The target was a GIY-YIG nuclease family protein from Lactococcus.

Target sequence: MIDKKEAKSAYKLSKKVGAVVAYKNLETNERYIDIAPDLAGVKNRFEFAKKTGIGLPYAIEKAAKTADFELEVLEELEKDELQTIKEFKDDLKTLKEIWLEKL

Starting nanobody sequence: DVQLVESGGGLVQPGGSLRLSCAASGFVFRIYRMGWFRQAPGKEREFIGSISSYGSSTFYAVSEKGRFTISRDNSKNTLYLQMNSLRPEDTAVYYCAAITGSYSGMKVRYWGQGTLVTVSS

Modelled complex:
């Protein structure tokens, strides 16, 4: 006997989710677009960086000394178990390029 | 100009089988989990099941009890639903969907147009 609520929770927790994210400069509204193979991880690192000033992407480190940034999730992507980490990052890069063409 | 176009619907007798196809264009099909939903007259849209982007796993709603099989062919940008042992209660409009990953559950990024399946003698 399987609890539907418990099974649904286990399904959600087993998923590896990455994303295309944007670091938005709140002073200029400029966005730095990047991939995040571990969405939960990048959210945690960004919150830590807001408190400490440590752990932001190199490309925005200088601007972040004088401007506040916001982390936006542009689009999430689920990793397939058959994908290697490299293949998943490549798919995220493909998605990032599509977003860059739109922006 | 994202399109998900279902085909293969129609009238079928109880106990019969039917195979639905969903042709995708305008987006990178292979990177998405894909799923099937259905909506019977007067009812809410119901999740049938889904298949991961490279096909490593499938997930089915408990109510289908092994009668349906989801597959995909990334080289043809096509999603399939094989339905066996059809019953009148399977009568519905069937939709394919591109599903994005989420910690909070499924989120449909793109919906198909729908194809009608009628199971009746």
């Amino acid at each position: 006997m399987i609890d539907k609520k418990e099974a649904k929770s286990a399904y959600k927790l087993s998923k590896k989710v990455g994303a295309v994210v944007a670091y938005k400069n709140l002073e200029t509204n400029e966005r730095y677009i990047d991939i995040a193979p571990d969405l939960a991880g990048v959210k945690n690192r960004f919150e830590f960086a807001k408190k400490t000033g440590i752990g932001l992407p190199y490309a925005i480190e200088k601007a972040a000394k004088t401007a506040d940034f916001e982390l936006e999730v542009l689009e999430e992507l689920e990793k397939d178990e058959l994908q290697t980490i490299k293949e998943f990052k490549d798919d995220l890069k493909t998605l990032k390029e599509i977003w860059l063409e739109k922006l | 100009d994202v399109q998900l176009v279902e085909s293969g619907g129609g009238l079928v007798q109880p106990g019969g089988s039917l195979r639905l196809s969903c042709a995708a264009s305008g987006f990178v099909f292979r990177i998405y989990r894909m799923g099937w939903f259905r909506q019977a007259p007067g009812k809410e849209r119901e999740f049938i099941g889904s298949i991961s982007s490279y096909g490593s796993s499938t997930f089915y709603a408990v109510s289908e009890k092994g009668r349906f099989t989801i597959s995909r062919d990334n080289s043809k940008n096509t999603l399939y639903l094989q339905m066996n042992s059809l019953r009148p209660e399977d009568t519905a409009v069937y939709y394919c969907a591109a599903i994005t990953g989420s910690y909070s559950g499924m989120k449909v990024r793109y919906w198909g147009q729908g194809t009608l399946v009628t199971v009746s003698s």

All structures and binding effects described here were computed, and only experiments could confirm them.

## Design 1: Y32H, Y54N

Two nanobody tyrosines (numbered sequentially along the chain) were swapped, by Y32H in CDR1 and Y54N in CDR2. Tyr32 had hydrogen-bonded to target Glu75, while Tyr54 had lain against target Asp80, Leu82 and Gln83 and hydrogen-bonded to Asp91. The design ranked lower than the starting nanobody. It could not be placed reliably on the target, but the shorter side chains may have fallen short of those partners.

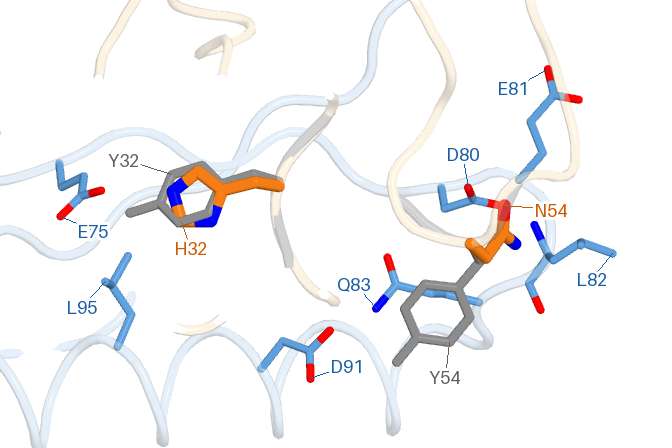
Y54N and Y32H overlaid on the earlier pose, with old side chains gray, new ones orange, and target residues, including Glu75, Asp80 and Asp91, blue. Only one of the repeated predictions is pictured each time, with dashes for its possible hydrogen bonds; only those that persist from model to model count as bonds in the text.

## Design 2: R30Q, Y32A, R33F

In CDR1, R30Q and R33F replaced arginines that had formed salt bridges with target Asp91 and Glu78, and Y32A removed a hydrogen-bond partner of target Glu75. Predicted binding was weaker than at the start. No dependable pose emerged, plausibly because the loop had lost groups suited to this acidic surface.

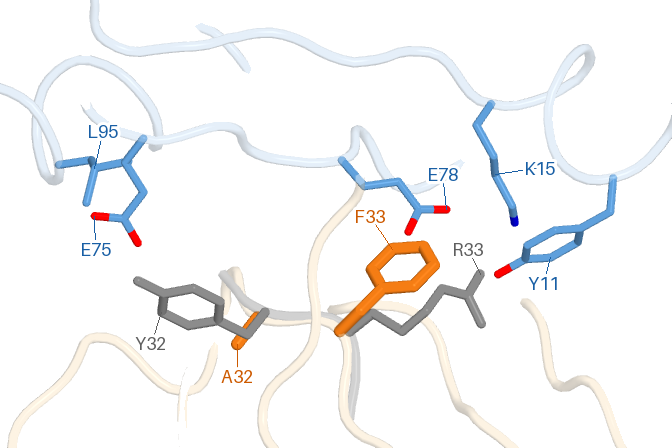
R33F and Y32A overlaid on the earlier pose, near target Glu75 and Glu78.

## Design 3: R30L, S52N, Y103R

R30L, S52N and Y103R altered all three binding loops. Arg30 had paired with target Asp91, Ser52 had hydrogen-bonded to target Asp80, and Tyr103 had covered target Val17, Leu39 and Ala40. This design ranked far lower than the start, and its contacts were uncertain. Bringing a charge to a nonpolar patch was one possible cost.

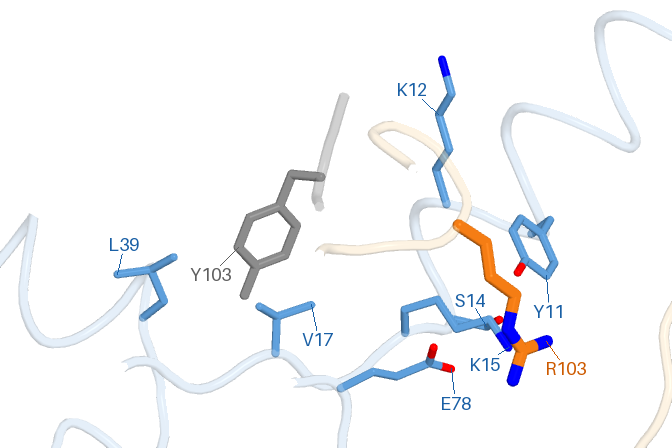
Y103R overlaid on the earlier pose, near target Lys15, Val17 and Leu39.

## Design 4: Y54R, Y103F

Y54R changed the tyrosine hydrogen-bonded to target Asp91, and Y103F took the hydroxyl off the ring beside target Val17, Leu39 and Ala40. The pair was predicted to improve binding, making this the best design so far.

Arg54 kept the contacts with target Asp80, Leu82 and Gln83 and formed a salt bridge with Asp91. Phe103 no longer rested on target Val17, but stayed against Leu39 and Ala40 and made a backbone hydrogen bond to Glu76. The new charge pair may have helped, though neither swap was tested alone.

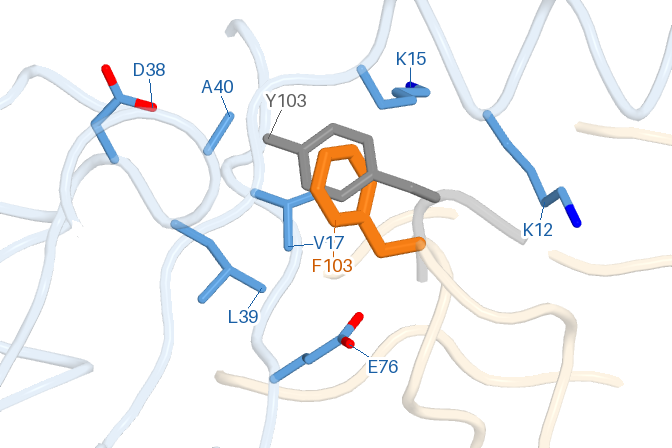
Y103F beside target Val17, Leu39, Ala40 and Glu76.

## Design 5: S52Y, R54I, F103N

Design 4 next received S52Y, R54I and F103N. Ser52 had hydrogen-bonded to target Asp80, Arg54 had paired with target Asp91, and Phe103 had touched target Leu39 and Ala40. Predicted binding was about the same, and the swaps were not kept.

The nanobody shifted. Ile54 still lay along the target loop, without the salt bridge, and Asn103 made only a backbone hydrogen bond to target Glu78. New hydrogen bonds from binder Tyr52 to target Glu78 and from binder Ser57 to target Asp80 may have offset the losses.

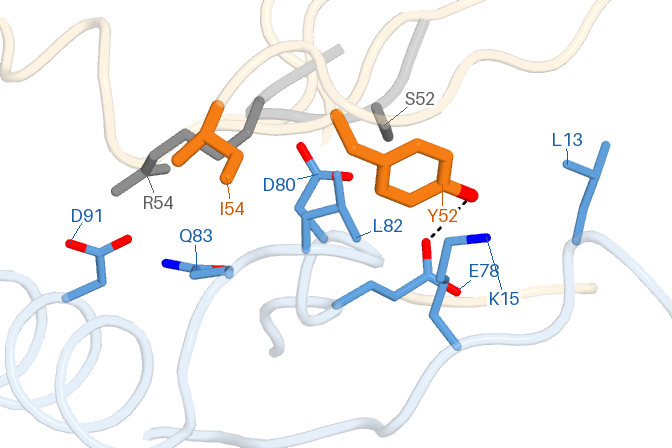
R54I and S52Y beside target Glu78, Asp80, Leu82 and Asp91.

## Design 6: V28G, S52D, G55S

V28G removed a CDR1 side chain that had grazed target Thr94 and Ile98. S52D and G55S changed CDR2 residues hydrogen-bonded to target Asp80, the glycine through its backbone. Together they were predicted to destabilize the complex greatly. With no trustworthy pose, repulsion between binder Asp52 and target Asp80 was only a plausible explanation.

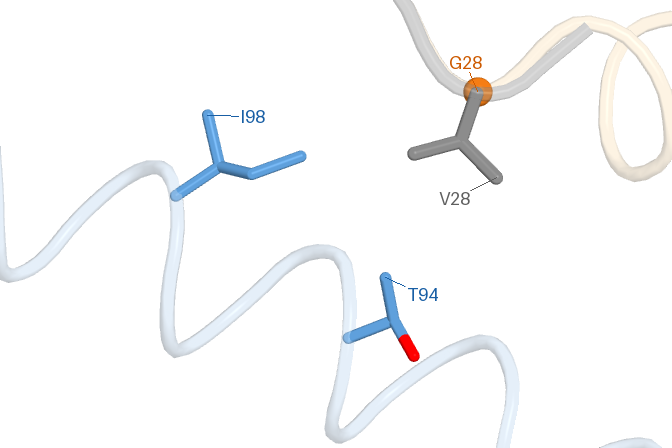
V28G overlaid on the earlier pose, near target Thr94 and Ile98.

## Design 7: S56K, S102W

S56K and S102W enlarged two serines. Ser56 in CDR2 had hydrogen-bonded to target Asp80 and the Glu81 backbone and touched Leu82, whereas Ser102 in CDR3 had only brushed target Val17 and Glu76. The design ranked far lower than Design 4.

In a shifted pose, Trp102 made a backbone hydrogen bond to target Glu78, and Lys56 retained only the contact with target Leu82. Lysine's positive charge apparently could not replace serine's closely fitted hydrogen bonds.

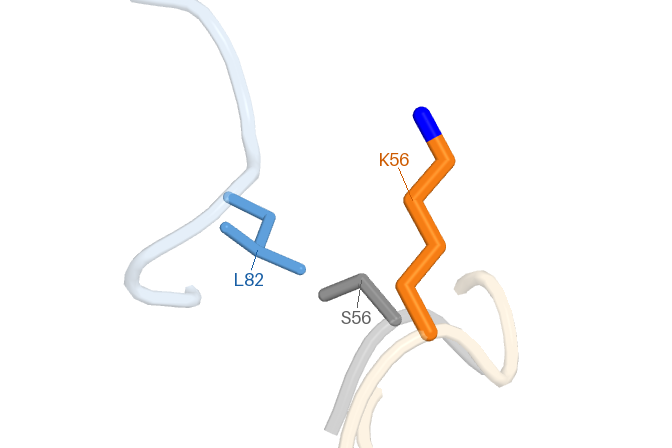
S56K beside target Leu82, with the old binder overlaid on the new pose.

## Design 8: S56I, S102R, R109W

S56I and S102R changed the same serines, while R109W replaced a CDR3 arginine that had paired with target Glu75 near the like-charged target Lys102. Predicted binding was much weaker than for Design 4, and the binding mode was unresolved. Losing both the Ser56 hydroxyl and the salt bridge probably outweighed any relief from repulsion.

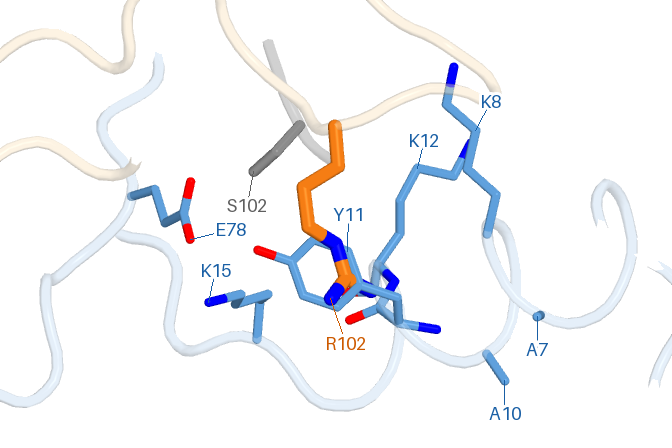
S102R overlaid on the earlier pose, near target Tyr11, Lys12, Lys15 and Glu78.

## Design 9: V28L, S56D

V28L lengthened the side chain skimming target Thr94 and Ile98, and S56D replaced the serine bonded to target Asp80 and Glu81. These swaps were predicted to impair binding severely. The new contacts could not be established, but an aspartate at binder position 56 would be expected to repel that acidic loop.

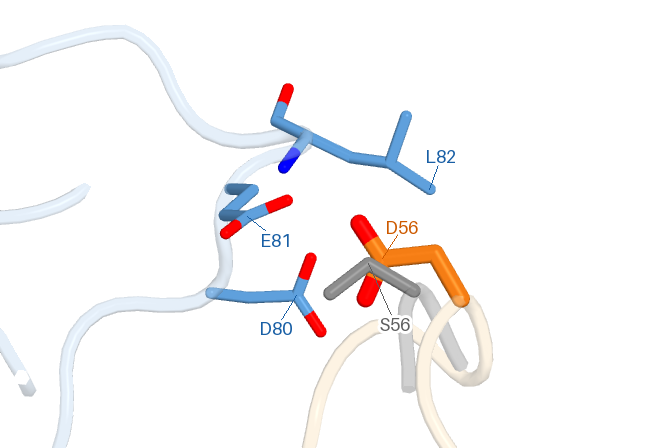
S56D overlaid on the earlier pose, near target Asp80, Glu81 and Leu82.

## Design 10: R54S, F103I

R54S shortened the arginine that had stretched past target Leu82 and Gln83 to Asp91, and F103I replaced the ring against target Leu39 and Ala40. The design ranked lower than Design 4.

Ser54 hydrogen-bonded to target Asp80 but gave up the packing and salt bridge, while Ile103 reached only target Ala40. Binder Gly55 and Ser56 also lost hydrogen bonds. The smaller side chains probably left both patches less well covered.

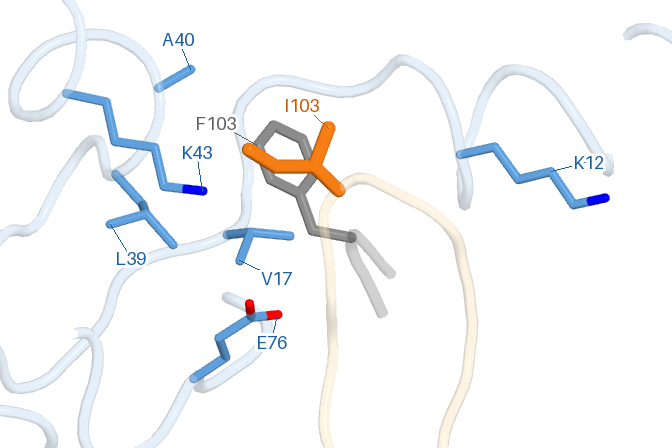
F103I beside target Leu39, Ala40 and Glu76.

## Design 11: V28Y, S102P, F103Y

V28Y and S102P changed residues in light contact with the target, near Thr94 and Val17 respectively. F103Y restored the hydroxyl to the ring on target Leu39 and Ala40. Predicted binding became much weaker, with no reliable placement of the nanobody. Proline may have distorted CDR3, although the bulk of Tyr28 could also have contributed.

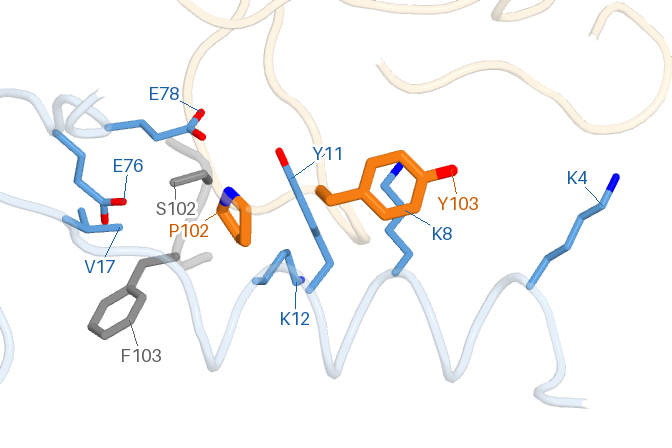
F103Y and S102P overlaid on the earlier pose, near target Val17, Glu76 and Glu78.

## Design 12: I31F, T100H

I31F enlarged a CDR1 residue nestled among target Leu77, Asp91 and Leu95, and T100H replaced a CDR3 threonine that had lightly touched target Glu75 and Glu76. The result ranked far lower than Design 4. Its pose was uncertain, but either ring might have been too large for the space available.

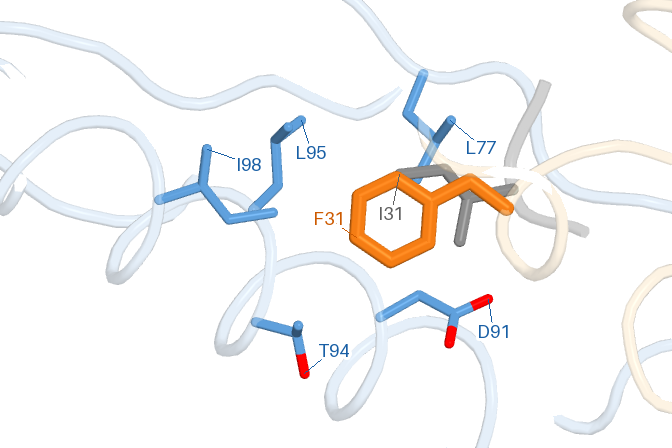
I31F beside target Leu77, Asp91 and Leu95.

## Design 13: S102A, M106E

In CDR3, S102A trimmed the serine at the edge of target Val17 and Glu76, and M106E changed a residue with no lasting target contact. Predicted binding was essentially unchanged, so Design 4 remained the best design so far.

Ala102 touched target Glu78, and Glu106 found no steady partner. Binder Gly101 gained a backbone hydrogen bond with target Glu76 while binder Phe103 left target Ala40, changes that may have cancelled out.

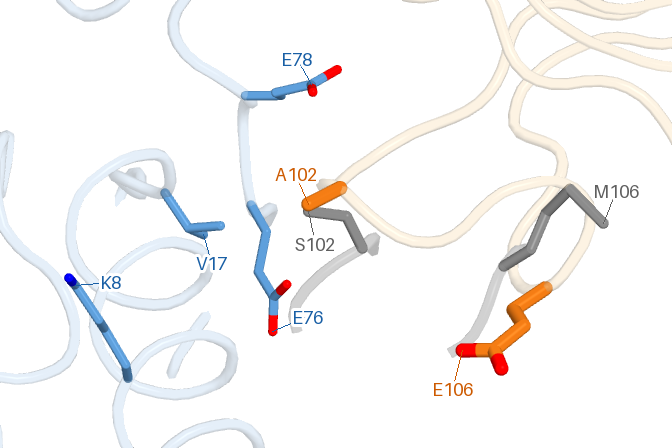
S102A and M106E with target Val17, Glu76 and Glu78.

## Design 14: S53G, S56T, F103R

S53G and S56T altered CDR2, where Ser53 had sat loosely near target Glu78, Asp80 and Gln83, and Ser56 had bonded to target Asp80 and Glu81. F103R replaced the ring on target Leu39 and Ala40. The combination was predicted to destabilize the complex markedly and gave no clear pose. As in Design 3, arginine may have suited the nonpolar patch poorly, but the CDR2 swaps were equally suspect.

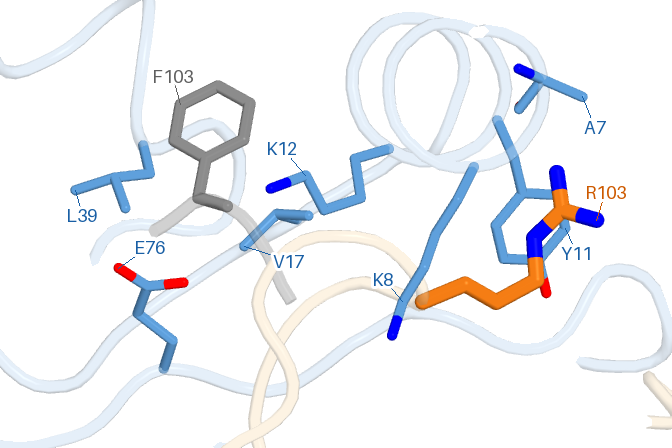
F103R overlaid on the earlier pose, near target Lys12, Val17 and Leu39.

## Design 15: S102F, F103Y, M106E

S102F, F103Y and M106E all fell in CDR3. Ser102 had scarcely reached target Val17 and Glu76, Phe103 had rested on target Leu39 and Ala40, and Met106 had lacked a steady partner. The design ranked far higher than Design 4 and became the best design so far.

Phe102 spread across target Val17, Glu76, Leu77 and Glu78, and Tyr103 extended its packing to target Lys43. The Phe102 backbone and binder Ser104 hydrogen-bonded to target Glu76, and binder Tyr32 settled against target Glu75. The new ring probably filled unused space over the target strands and steadied CDR3, though the swaps were not separated. Glu106 again made no steady contact.

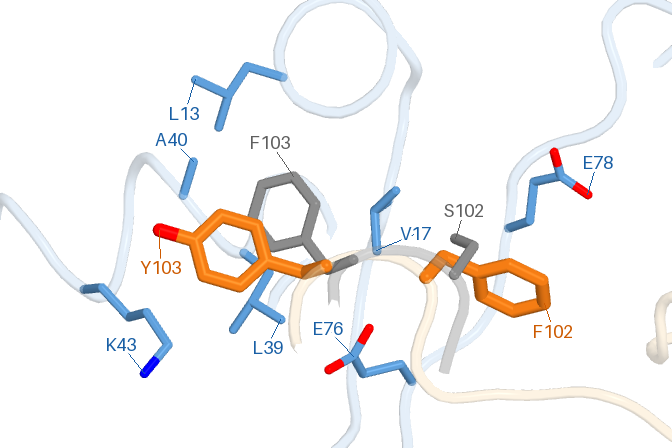
F103Y and S102F beside target Val17, Leu39, Lys43, Glu76 and Glu78.

## Design 16: F102L, Y103S

Starting from Design 15, F102L and Y103S replaced the rings that had covered the target strands around Val17 and the helix at Leu39, Ala40 and Lys43. They were predicted to impair binding greatly.

Leu102 packed only against target Glu78, and Ser103 hydrogen-bonded to target Glu76 but left the helix. Binder Ser104 lost its bonds to Glu76. Broad aromatic surfaces thus seemed to support both the packing and the neighboring hydrogen bonds.

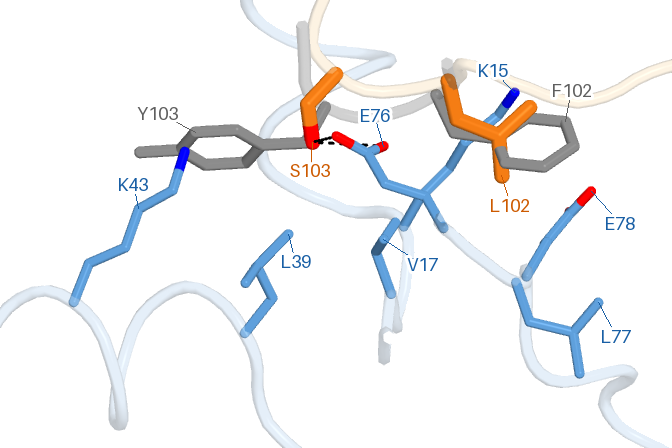
F102L and Y103S beside target Val17, Leu39, Glu76 and Glu78.

## Design 17: R54Y, F102S

R54Y and F102S restored two starting residues, replacing the arginine paired with target Asp91 and the ring lying over target Val17 and Glu76 to Glu78. Predicted binding was much weaker than for Design 15.

Tyr54 kept the loop packing but offered target Asp91 a hydrogen bond instead of a salt bridge. Ser102 bonded to target Glu76 without the ring's packing, while binder Tyr103 and Ser104 let go of target Lys43 and Glu76, respectively. This suggested that Arg54, Phe102 or both mattered, and that Glu106 could not sustain the gain alone.

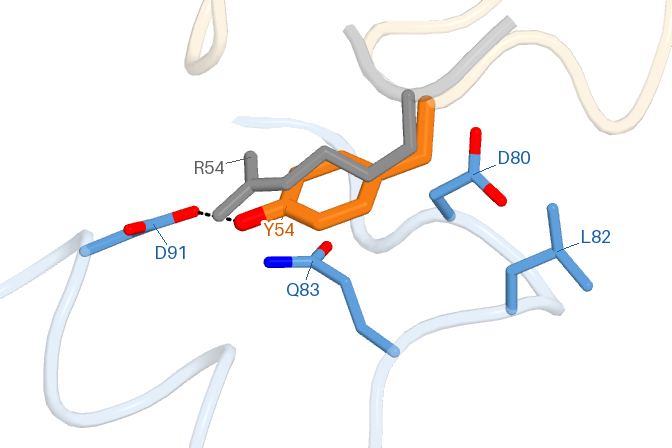
R54Y beside target Asp80, Leu82, Gln83 and Asp91.

## Design 18: S53G, S56T, T100V

S53G, S56T and T100V changed hydrogen-bonding residues of Design 15. The Ser53 backbone had bonded to target Asp80, Ser56 to target Asp80 and Glu81, and Thr100 to the target Glu76 backbone. The design ranked far lower and had no dependable pose. A looser backbone at position 53, crowding at 56 or the missing hydroxyl at 100 could each have contributed.

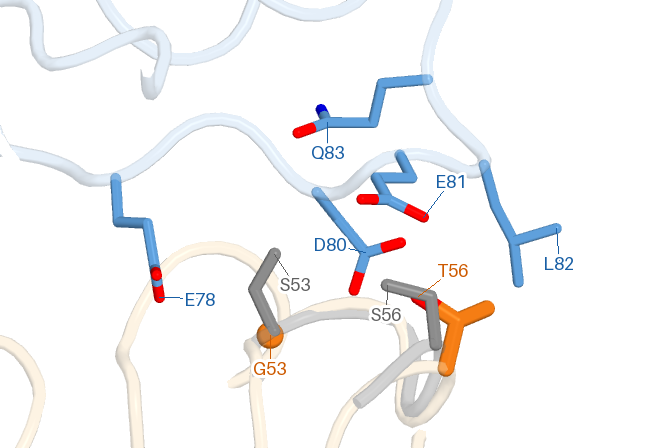
S56T and S53G overlaid on the earlier pose, near target Asp80, Glu81 and Leu82.

## What the predictions favored

Design 15 was the best overall and ranked far higher than the starting nanobody. It carried Y54R, S102F and M106E, with position 103 returned to tyrosine.

Final sequence: DVQLVESGGGLVQPGGSLRLSCAASGFVFRIYRMGWFRQAPGKEREFIGSISSRGSSTFYAVSEKGRFTISRDNSKNTLYLQMNSLRPEDTAVYYCAAITGFYSGEKVRYWGQGTLVTVSS

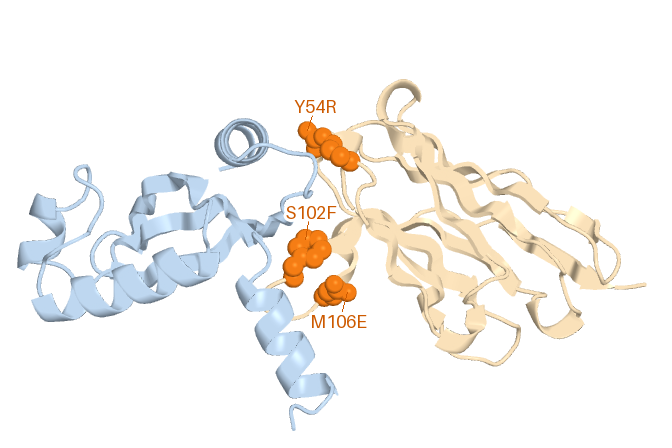
The final complex, with the target pale blue, the binder pale orange, and side chains that differ from the start as orange spheres.

The predictions favored aromatic rings at binder positions 102 and 103, with phenylalanine over target Val17 and the Glu76 strand, and tyrosine against target Leu39, Ala40 and Lys43. Small hydroxyl-bearing residues at binder positions 100 and 104 flanked them with hydrogen bonds to target Glu76. Position 106 appeared to matter little.

In CDR2, the favored design surrounded target Asp80 with the small residues Ser52, Ser53, Gly55 and Ser56, while the long, positive Arg54 reached target Asp91. Tyr52, Ile54 and Asn103 were tolerated together in a shifted pose, so this was not the only workable arrangement. Elsewhere, binder Ile31 supplied nonpolar packing, and Tyr32, Arg33 and Arg109 met target Glu75 and Glu78.

The predictions disfavored every design that replaced binder Ser56, put an acid at 52 or 56, or put arginine at 103. They also disfavored enlarging positions 31 and 100 together, or removing the rings at 102 and 103. Because every swap came with others, these warnings applied more firmly to the combinations than to any single residue.